Substitutions in a nanobody designed against a Nif11 domain-containing protein

Target, a Nif11 domain-containing protein: MQPTPMTQTDAAVFGRLIKPDHSDFSPTAAREILSLQFDDDDKARMHQLSLKAQEGTLTPDEQAEIESYRRAGYMLGVLWSKARLSLSRAGLGAANGHHT

Starting nanobody (both chains are numbered sequentially): QVQLQESGGGLVQAGGSLRLSCAASGTTFSANSMGWYRQAPGKEREFVAAINSVGDTDYADSVKGRFTISRDNAKNTVYLQMNSLKPEDTAVYYCAVSKDEGYYFFFFSYWGQGTQVTVSS

Predicted starting complex, target first:
Amino acid sequence: MQPTPMTQTDAAVFGRLIKPDHSDFSPTAAREILSLQFDDDDKARMHQLSLKAQEGTLTPDEQAEIESYRRAGYMLGVLWSKARLSLSRAGLGAANGHHT
Amino acid sequence: QVQLQESGGGLVQAGGSLRLSCAASGTTFSANSMGWYRQAPGKEREFVAAINSVGDTDYADSVKGRFTISRDNAKNTVYLQMNSLKPEDTAVYYCAVSKDEGYYFFFFSYWGQGTQVTVSS
């Protein structure tokens, strides 16, 4: 009997965990999540990898590194999407929105 | 299919200004990051500026304070306002757009053909 294959991506599993179509983050939690960002070193690295991909000069290790950044970026995007939805449902979708 | 068309390049004297535009067609990019890169003769293509879907921006150190990236989602267009131009800004400028939605700036999969900017004396 073969081991059960991994049939789902990390992104799909993370989406099922976080449930980004549910608006149940508190406003405080949502604001903290929206403040998460890649730091300057990671941003610079992602730009460098984008250029290498355009030039066709990625190494196999750099291909793996791109995939790690893609997964992290997707996970961050899922969290941000849920955070924005949660603030919007609480009437706080504007920058400082405390009503409406 | 996705097409990117840069415009607004040209010849300008040092200290002058230019505004580059990049119109995207084939799909809507309101959820995607957009950016500008440049390549001077004999040099590697380098990052200039990027803007994500919520309006956060990032700039290369060499252009901070002089260049401004902006986007108009209704026109599916990204802009680069270039002020206080210097001879070292001479390059072909390339528009870039990410393929993936999500809110990271920096994986650009679609690239334009480029527009020449030449800054004299």
């Amino acid at each position: 009997m073969q081991p059960t294959p991994m049939t789902q991506t990390d992104a799909a599993v993370f989406g099922r965990l976080i449930k980004p179509d549910h608006s149940d983050f508190s406003p405080t939690a949502a604001r903290e999540i929206l403040s998460l960002q890649f730091d300057d070193d990671d941003k610079a690295r992602m730009h460098q990898l984008s250029l290498k991909a355009q030039e066709g000069t990625l190494t196999p290790d750099e291909q793996a590194e791109i995939e790690s950044y893609r997964r992290a970026g997707y996970m961050l995007g899922v969290l941000w999407s849920k955070a924005r939805l949660s603030l919007s449902r609480a009437g706080l979708g504007a920058a400082n929105g405390h009503h409406t | 299919q996705v097409q990117l068309q840069e415009s607004g390049g040209g010849l300008v004297q040092a200290g002058g200004s230019l505004r580059l535009s990049c119109a995207a067609s084939g799909t809507t990019f309101s959820a995607n990051s957009m950016g500008w890169y440049r390549q001077a003769p004999g040099k590697e293509r380098e990052f200039v500026a990027a803007i994500n879907s919520v309006g956060d921006t990032d700039y290369a150190d060499s252009v901070k304070g002089r260049f401004t990236i902006s986007r108009d989602n209704a026109k599916n267009t990204v802009y680069l306002q270039m002020n206080s131009l210097k001879p070292e800004d001479t390059a072909v400028y390339y528009c870039a757009v990410s393929k993936d939605e999500g809110y990271y700036f920096f994986f650009f999969s679609y690239w334009g053909q480029g527009t020449q900017v030449t800054v004299s004396s």

Binding was never measured; every structure and outcome here is a computed prediction.

Step 1. Gly102 to Arg and Phe105 to Leu replaced two CDR3 residues that had no steady target contact. The pair was predicted to be neutral, so the starting design remained the reference, the best so far. In a shifted pose, Leu105 met the target's Trp80 and Arg102 grazed Asp21, but the salt bridge from binder Asp100 to target Arg70 was lost. Gains and losses apparently cancelled.

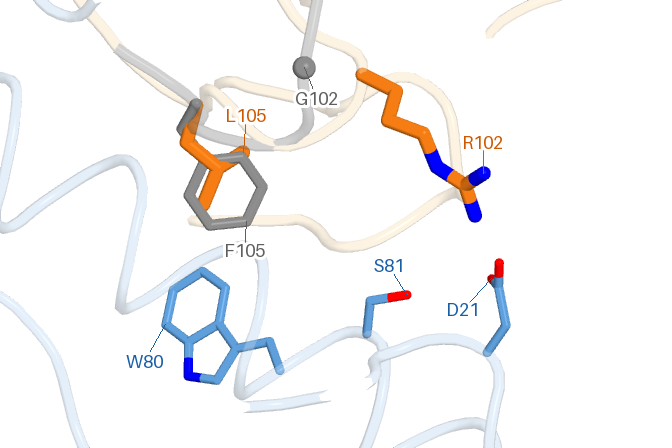
Gly102 to Arg and Phe105 to Leu near target Asp21, Trp80 and Ser81, with old side chains gray (overlaid on the new pose), new ones orange and target residues blue. These views use one predicted model apiece and draw its polar contacts as dashes; the discussion ignores those that don't recur across predictions.

Step 2. In CDR2, Asp56 to Ser and Asp58 to Val removed two carboxylates, of which only Asp58 brushed the target, at Lys43 and His47. The predicted effect was negative, and both were dropped. No reliable pose emerged; acidic character near Lys43 may have mattered.

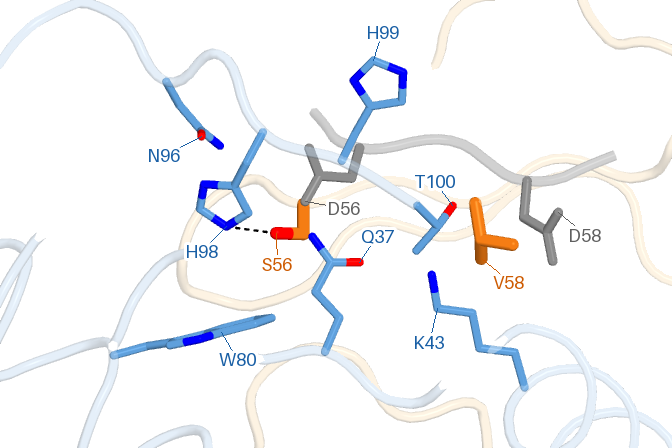
Asp56 to Ser and Asp58 to Val, with target Gln37, Lys43 and Trp80.

Step 3. Phe105 to Tyr came with Phe107 to Ser. Phe105 had no steady partner, whereas Phe107 lay against the target's Met46, Ile66, Tyr69 and Arg70. Affinity was expected to stay about the same, and the reference stood. The binder shifted, Tyr105 leaned on Arg70, and Ser107 hydrogen-bonded to Arg70 and, through its backbone, Ser50, perhaps offsetting the lost packing.

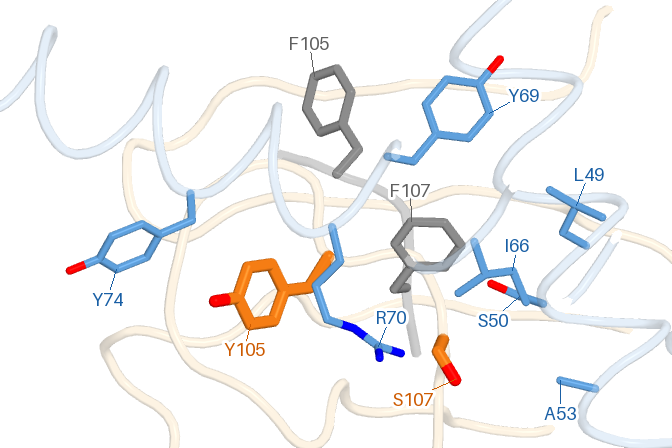
Phe105 to Tyr and Phe107 to Ser, with target Ser50, Ile66, Tyr69 and Arg70.

Step 4. Tyr104 to Val and Phe107 to Leu exchanged CDR3 aromatics for aliphatics. Tyr104 had rested on target Gly73, and Phe107 on the patch around Met46 and Ile66. The pair was predicted to boost binding and became the reference. Val104 reached Leu76 and Trp80, while Leu107 kept Met46 and Ile66. Smaller hydrophobes probably fitted the helices better, though neither was tested alone.

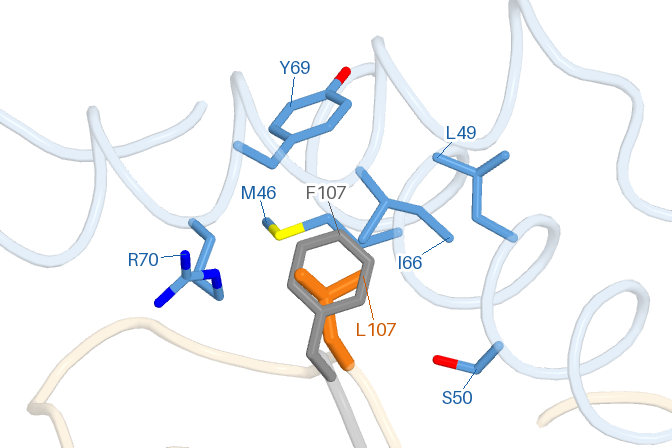
Phe107 to Leu, with target Met46, Ile66, Tyr69 and Arg70.

Step 5. Phe106 to Arg and Phe108 to His altered two residues whose backbones hydrogen-bonded to target Ser50. Phe106 also covered Lys43 and His47, and Phe108 lay on Ser50 itself. This was predicted to be strongly deleterious and was discarded. The complex could not be placed with confidence; an arginine beside Lys43 may have been repelled.

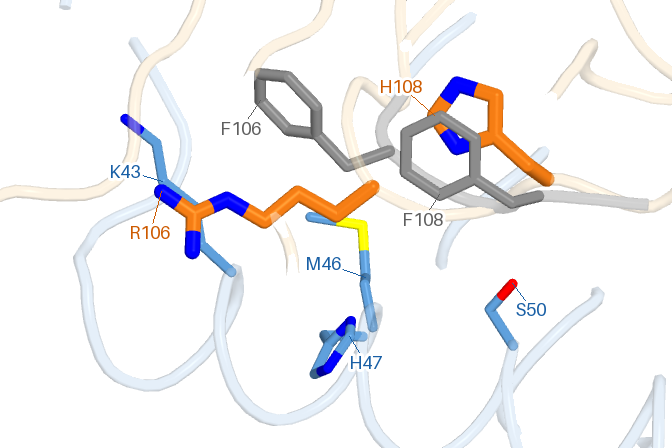
Phe106 to Arg and Phe108 to His, with target Lys43, Met46, His47 and Ser50.

Step 6. Asp56 to Glu lengthened a residue that skimmed the target's Trp80 and Arg84, and Leu107 to Ser shortened one seated on Met46 and Ile66. Together they were expected to reduce affinity sharply, and neither was kept. The pose became uncertain. Lost hydrophobic packing is plausible, but Ser107 had been tolerated in step 3, so its surroundings or Glu56 presumably contributed.

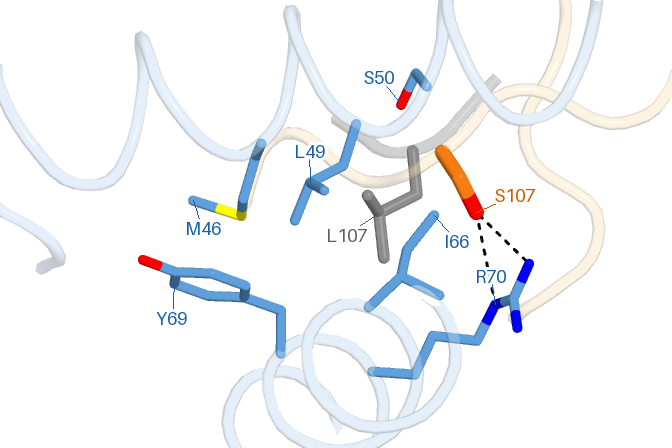
Leu107 to Ser, with target Met46, Ile66 and Arg70.

Step 7. Asp58 to Tyr replaced a hydrogen-bond partner of target His47, and Leu107 to Trp enlarged the residue on Met46 and Ile66. The predicted effect was strongly negative, leaving the reference unchanged. No dependable pose was found. Losing the hydrogen bond, crowding from the indole, or both could have been responsible.

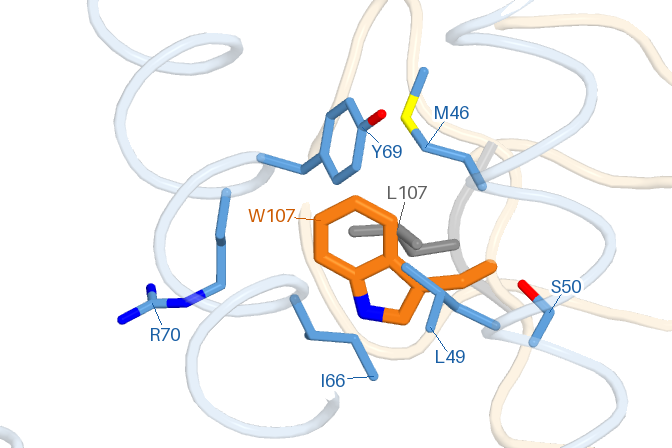
Leu107 to Trp, overlaid on the reference pose, with target Met46, Ile66 and Tyr69.

Step 8. Val54 to Phe changed a CDR2 residue that only just reached target Arg84. It was predicted to be beneficial and was carried forward. The ring lay against Gly77, Trp80 and Arg84. Glycine leaves an open spot on a helix, and phenylalanine probably filled it where valine fell short.

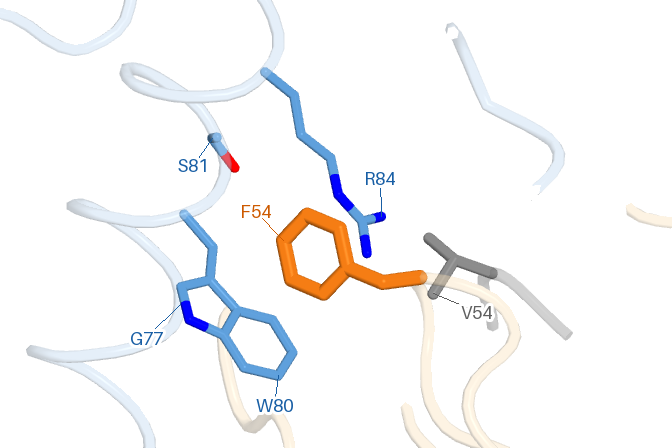
Val54 to Phe, with target Gly77, Trp80, Ser81 and Arg84.

Step 9. Phe54 to Thr and Phe106 to Leu removed the rings on the target's Gly77, Trp80 and Arg84 and on its Lys43 and His47, respectively. They were predicted to diminish binding greatly and were set aside. There was no convincing pose, possibly because two separate anchors were weakened at once.

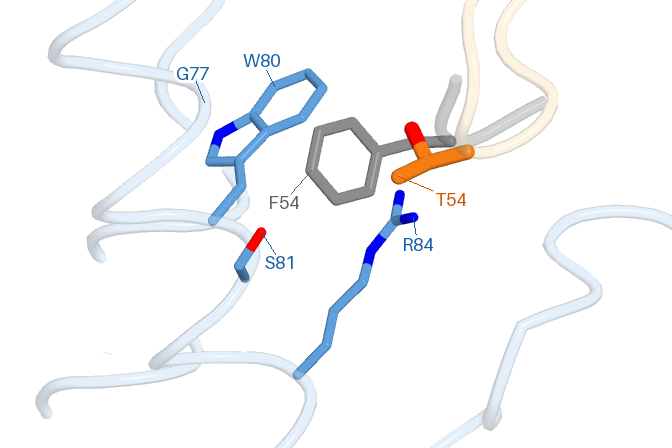
Phe54 to Thr, overlaid on the reference pose, with target Gly77, Trp80 and Arg84.

Step 10. Phe105 to Arg and Leu107 to Asp introduced charges. By now Phe105 touched target Phe38, Met46 and Gly73, and Leu107 touched Met46, Ile66 and Tyr69. A large loss of affinity was expected, and the reference held. The binder found no well-defined position, probably because burying charges against this largely nonpolar surface was costly.

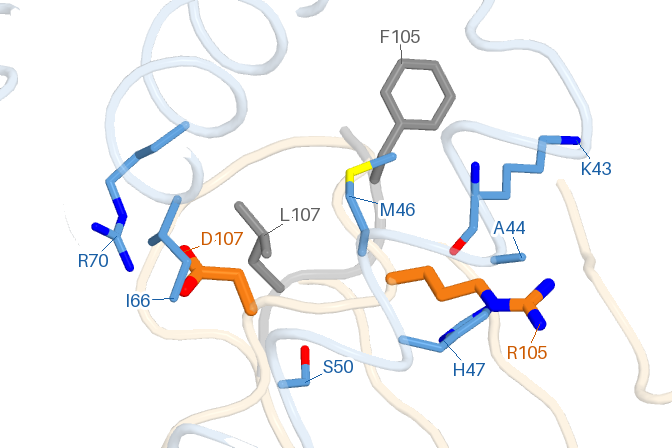
Phe105 to Arg and Leu107 to Asp, overlaid on the reference pose, with target Met46, Ile66 and Arg70.

Step 11. Phe54 to Tyr and Phe108 to Tyr added hydroxyls to the ring on target Gly77, Trp80 and Arg84 and the ring on Ser50. The pair was predicted to be strongly deleterious and was not retained. Tyr54 held only Gly77, and Tyr108 only its backbone bond to Ser50. The lost packing apparently outweighed a new salt bridge from binder Asp56 to Arg84.

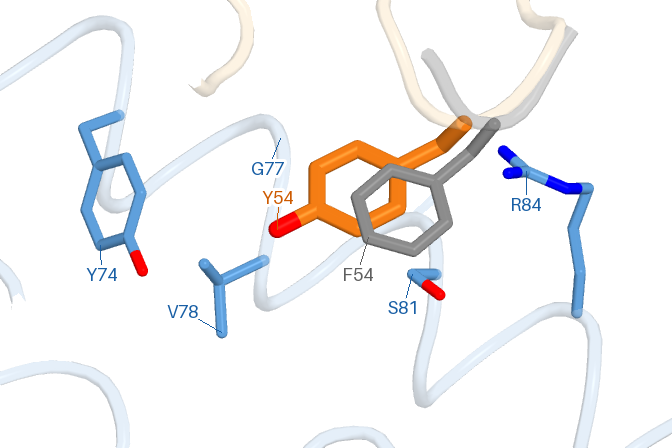
Phe54 to Tyr, with the old binder overlaid on the new pose, beside target Gly77, Ser81 and Arg84.

Step 12. Gly102 to Asp was combined with Phe106 to Leu. Gly102 had lightly touched the target's Gly73 and Gly77, while Phe106 covered Lys43 and His47. The predicted effect was negative, so neither stayed. Asp102 found no steady partner, and the pose shifted, taking Leu106 to Met46, Ile66, Tyr69 and Arg70. Binder Tyr37 lost its hydrogen bond to His47, suggesting a looser hold on that helix.

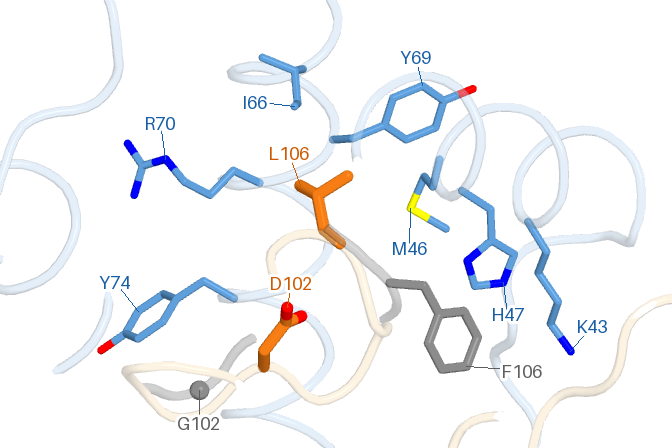
Gly102 to Asp and Phe106 to Leu, with target Met46, Ile66, Tyr69 and Arg70.

Step 13. Phe54 to Trp and Asp56 to Phe enlarged two CDR2 residues that shared target Trp80, with Phe54 also on Gly77 and Arg84. They were expected to reduce affinity and were dropped. Phe56 touched Trp80 and Gly97, while Trp54 kept Trp80 and Arg84 but left Gly77. The indole may have fitted poorly, or the carboxylate may have been missed.

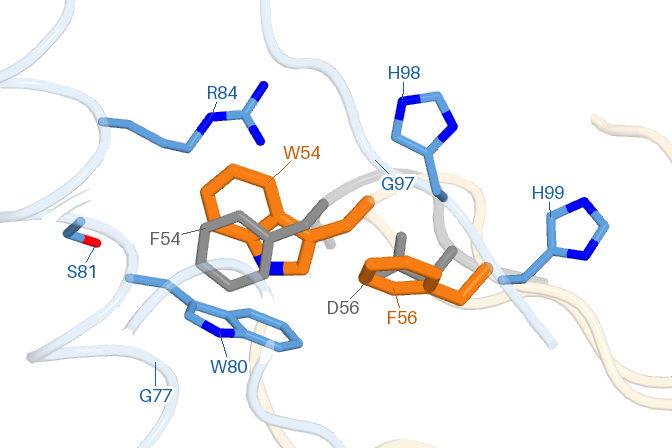
Phe54 to Trp and Asp56 to Phe, with target Gly77, Trp80, Arg84 and Gly97.

Step 14. Gly102 to Asp was made alone, at the residue that grazed target Gly73 and Gly77. It was predicted to diminish binding, and the reference stood. Asp102 again lacked a partner, while binder Asp100 lost packing on Arg70 and Phe105 on Met46. The aspartate seemingly disturbed the loop without offering anything in return.

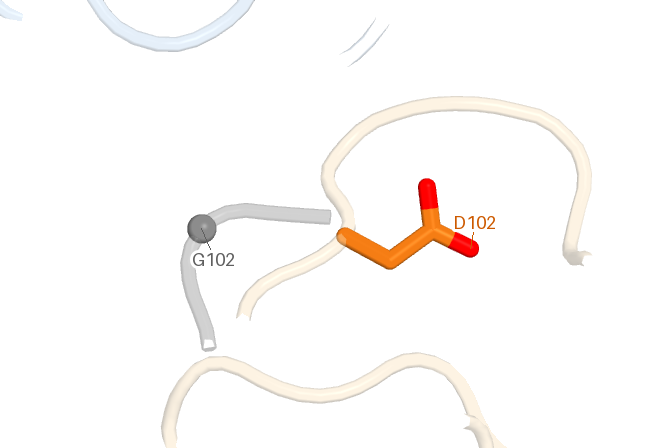
Gly102 to Asp, with the old binder overlaid on the new pose and no target residue near enough to draw.

Step 15. Val104 to Tyr and Phe108 to His changed the residues on target Leu76 and Trp80 and on Ser50, respectively. The combination was predicted to be deleterious and was discarded. In a shifted pose, Tyr104 lay on Arg70 and Gly73, and His108 scarcely reached Ser50. Binder Phe106 and Leu107 also lost packing, so the loop had probably slipped out of register.

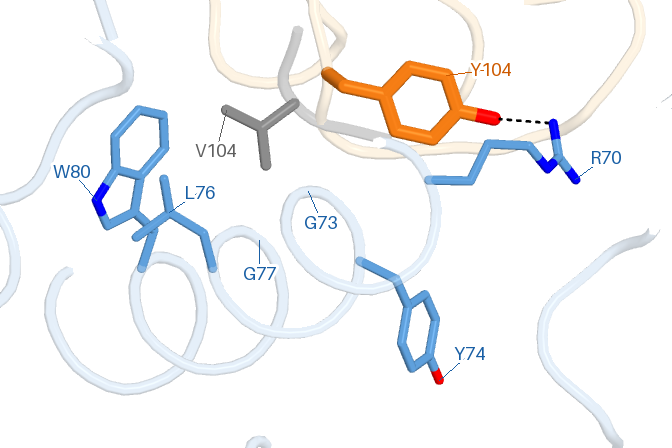
Val104 to Tyr, with target Arg70, Gly73, Leu76 and Trp80.

Step 16. Gly102 to Asp was paired with Phe105 to Val. Gly102 had skimmed target Gly73 and Gly77, and Phe105 had touched Phe38, Met46 and Gly73. This was expected to enhance affinity greatly and became the reference. Val105 kept Phe38 and Met46, and Asp102 took over from binder Asp100 in packing and forming a salt bridge with Arg70. Only Val105 distinguished this from step 14, so the smaller side chain probably let the loop bring Asp102 to its partner. Val105 was not tested without Asp102.

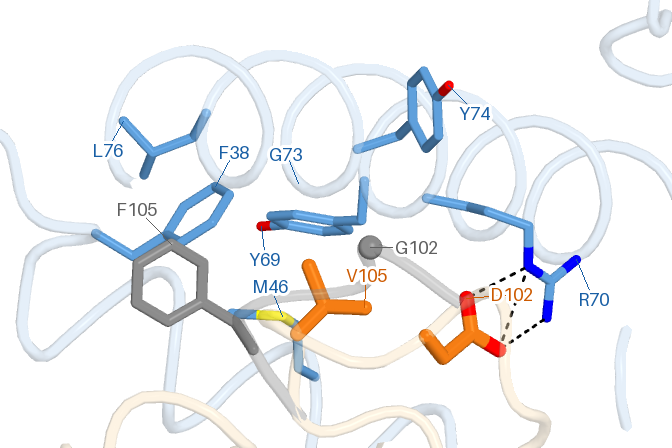
Gly102 to Asp and Phe105 to Val, with target Phe38, Met46, Arg70 and Gly73.

Step 17. Phe54 to Tyr was made alone. Phe54 lay on target Gly77, Trp80 and Arg84, with a backbone hydrogen bond to Arg84. The predicted effect was strongly negative, and phenylalanine stayed. Tyr54 retained packing on Trp80 and Arg84 but lost Gly77 and the hydrogen bond. As step 11 also suggested, the site seemed unable to accommodate the hydroxyl without displacing the ring.

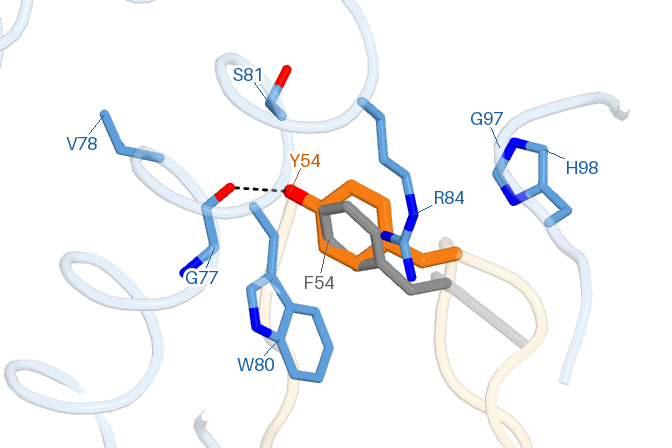
Phe54 to Tyr, with target Gly77, Trp80, Ser81 and Arg84.

The best design came from step 16 and carried Val54 to Phe, Gly102 to Asp, Tyr104 to Val, Phe105 to Val and Phe107 to Leu. It was predicted to bind far better than the start, with a confidently modelled interface.

Final nanobody: QVQLQESGGGLVQAGGSLRLSCAASGTTFSANSMGWYRQAPGKEREFVAAINSFGDTDYADSVKGRFTISRDNAKNTVYLQMNSLKPEDTAVYYCAVSKDEDYVVFLFSYWGQGTQVTVSS

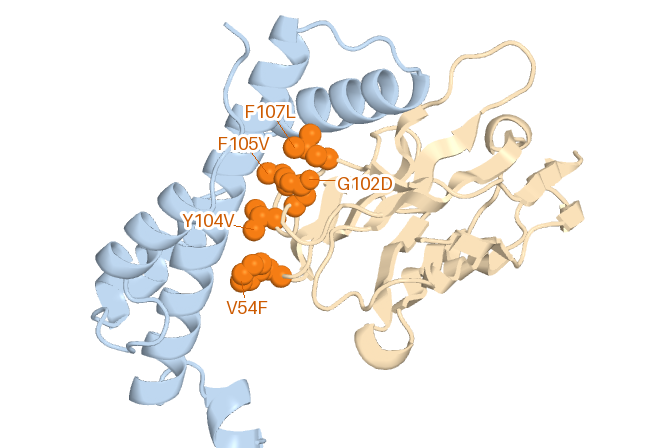
The whole final complex, with the target pale blue, the binder pale orange and side chains that differ from the start as orange spheres.

For this target, the predictions favored a CDR3 with compact hydrophobes: Val104 on the target's Gly73 and Trp80, Val105 on Phe38 and Met46, and Leu107 on Met46, Ile66 and Arg70. They favored keeping binder Phe106 over Lys43 and His47 and Phe108 on Ser50, both with backbone bonds to Ser50, although these were only ever changed in pairs of substitutions. Binder Asp102 suited Arg70, but helped only alongside Val105. In CDR2, the preference was for Phe54 over Gly77, Trp80 and Arg84, with Asp56 retained and Asp58 beside Lys43 and His47. Framework Tyr37, Arg45, Phe47 and Trp111, never varied, lined the target helix from His47 to Gln54.

The clearest thing to avoid was tyrosine at binder position 54. Paired substitutions also argued, less directly, against threonine or tryptophan there, charges at 105 to 107, tryptophan at 107, and replacing either CDR2 aspartate.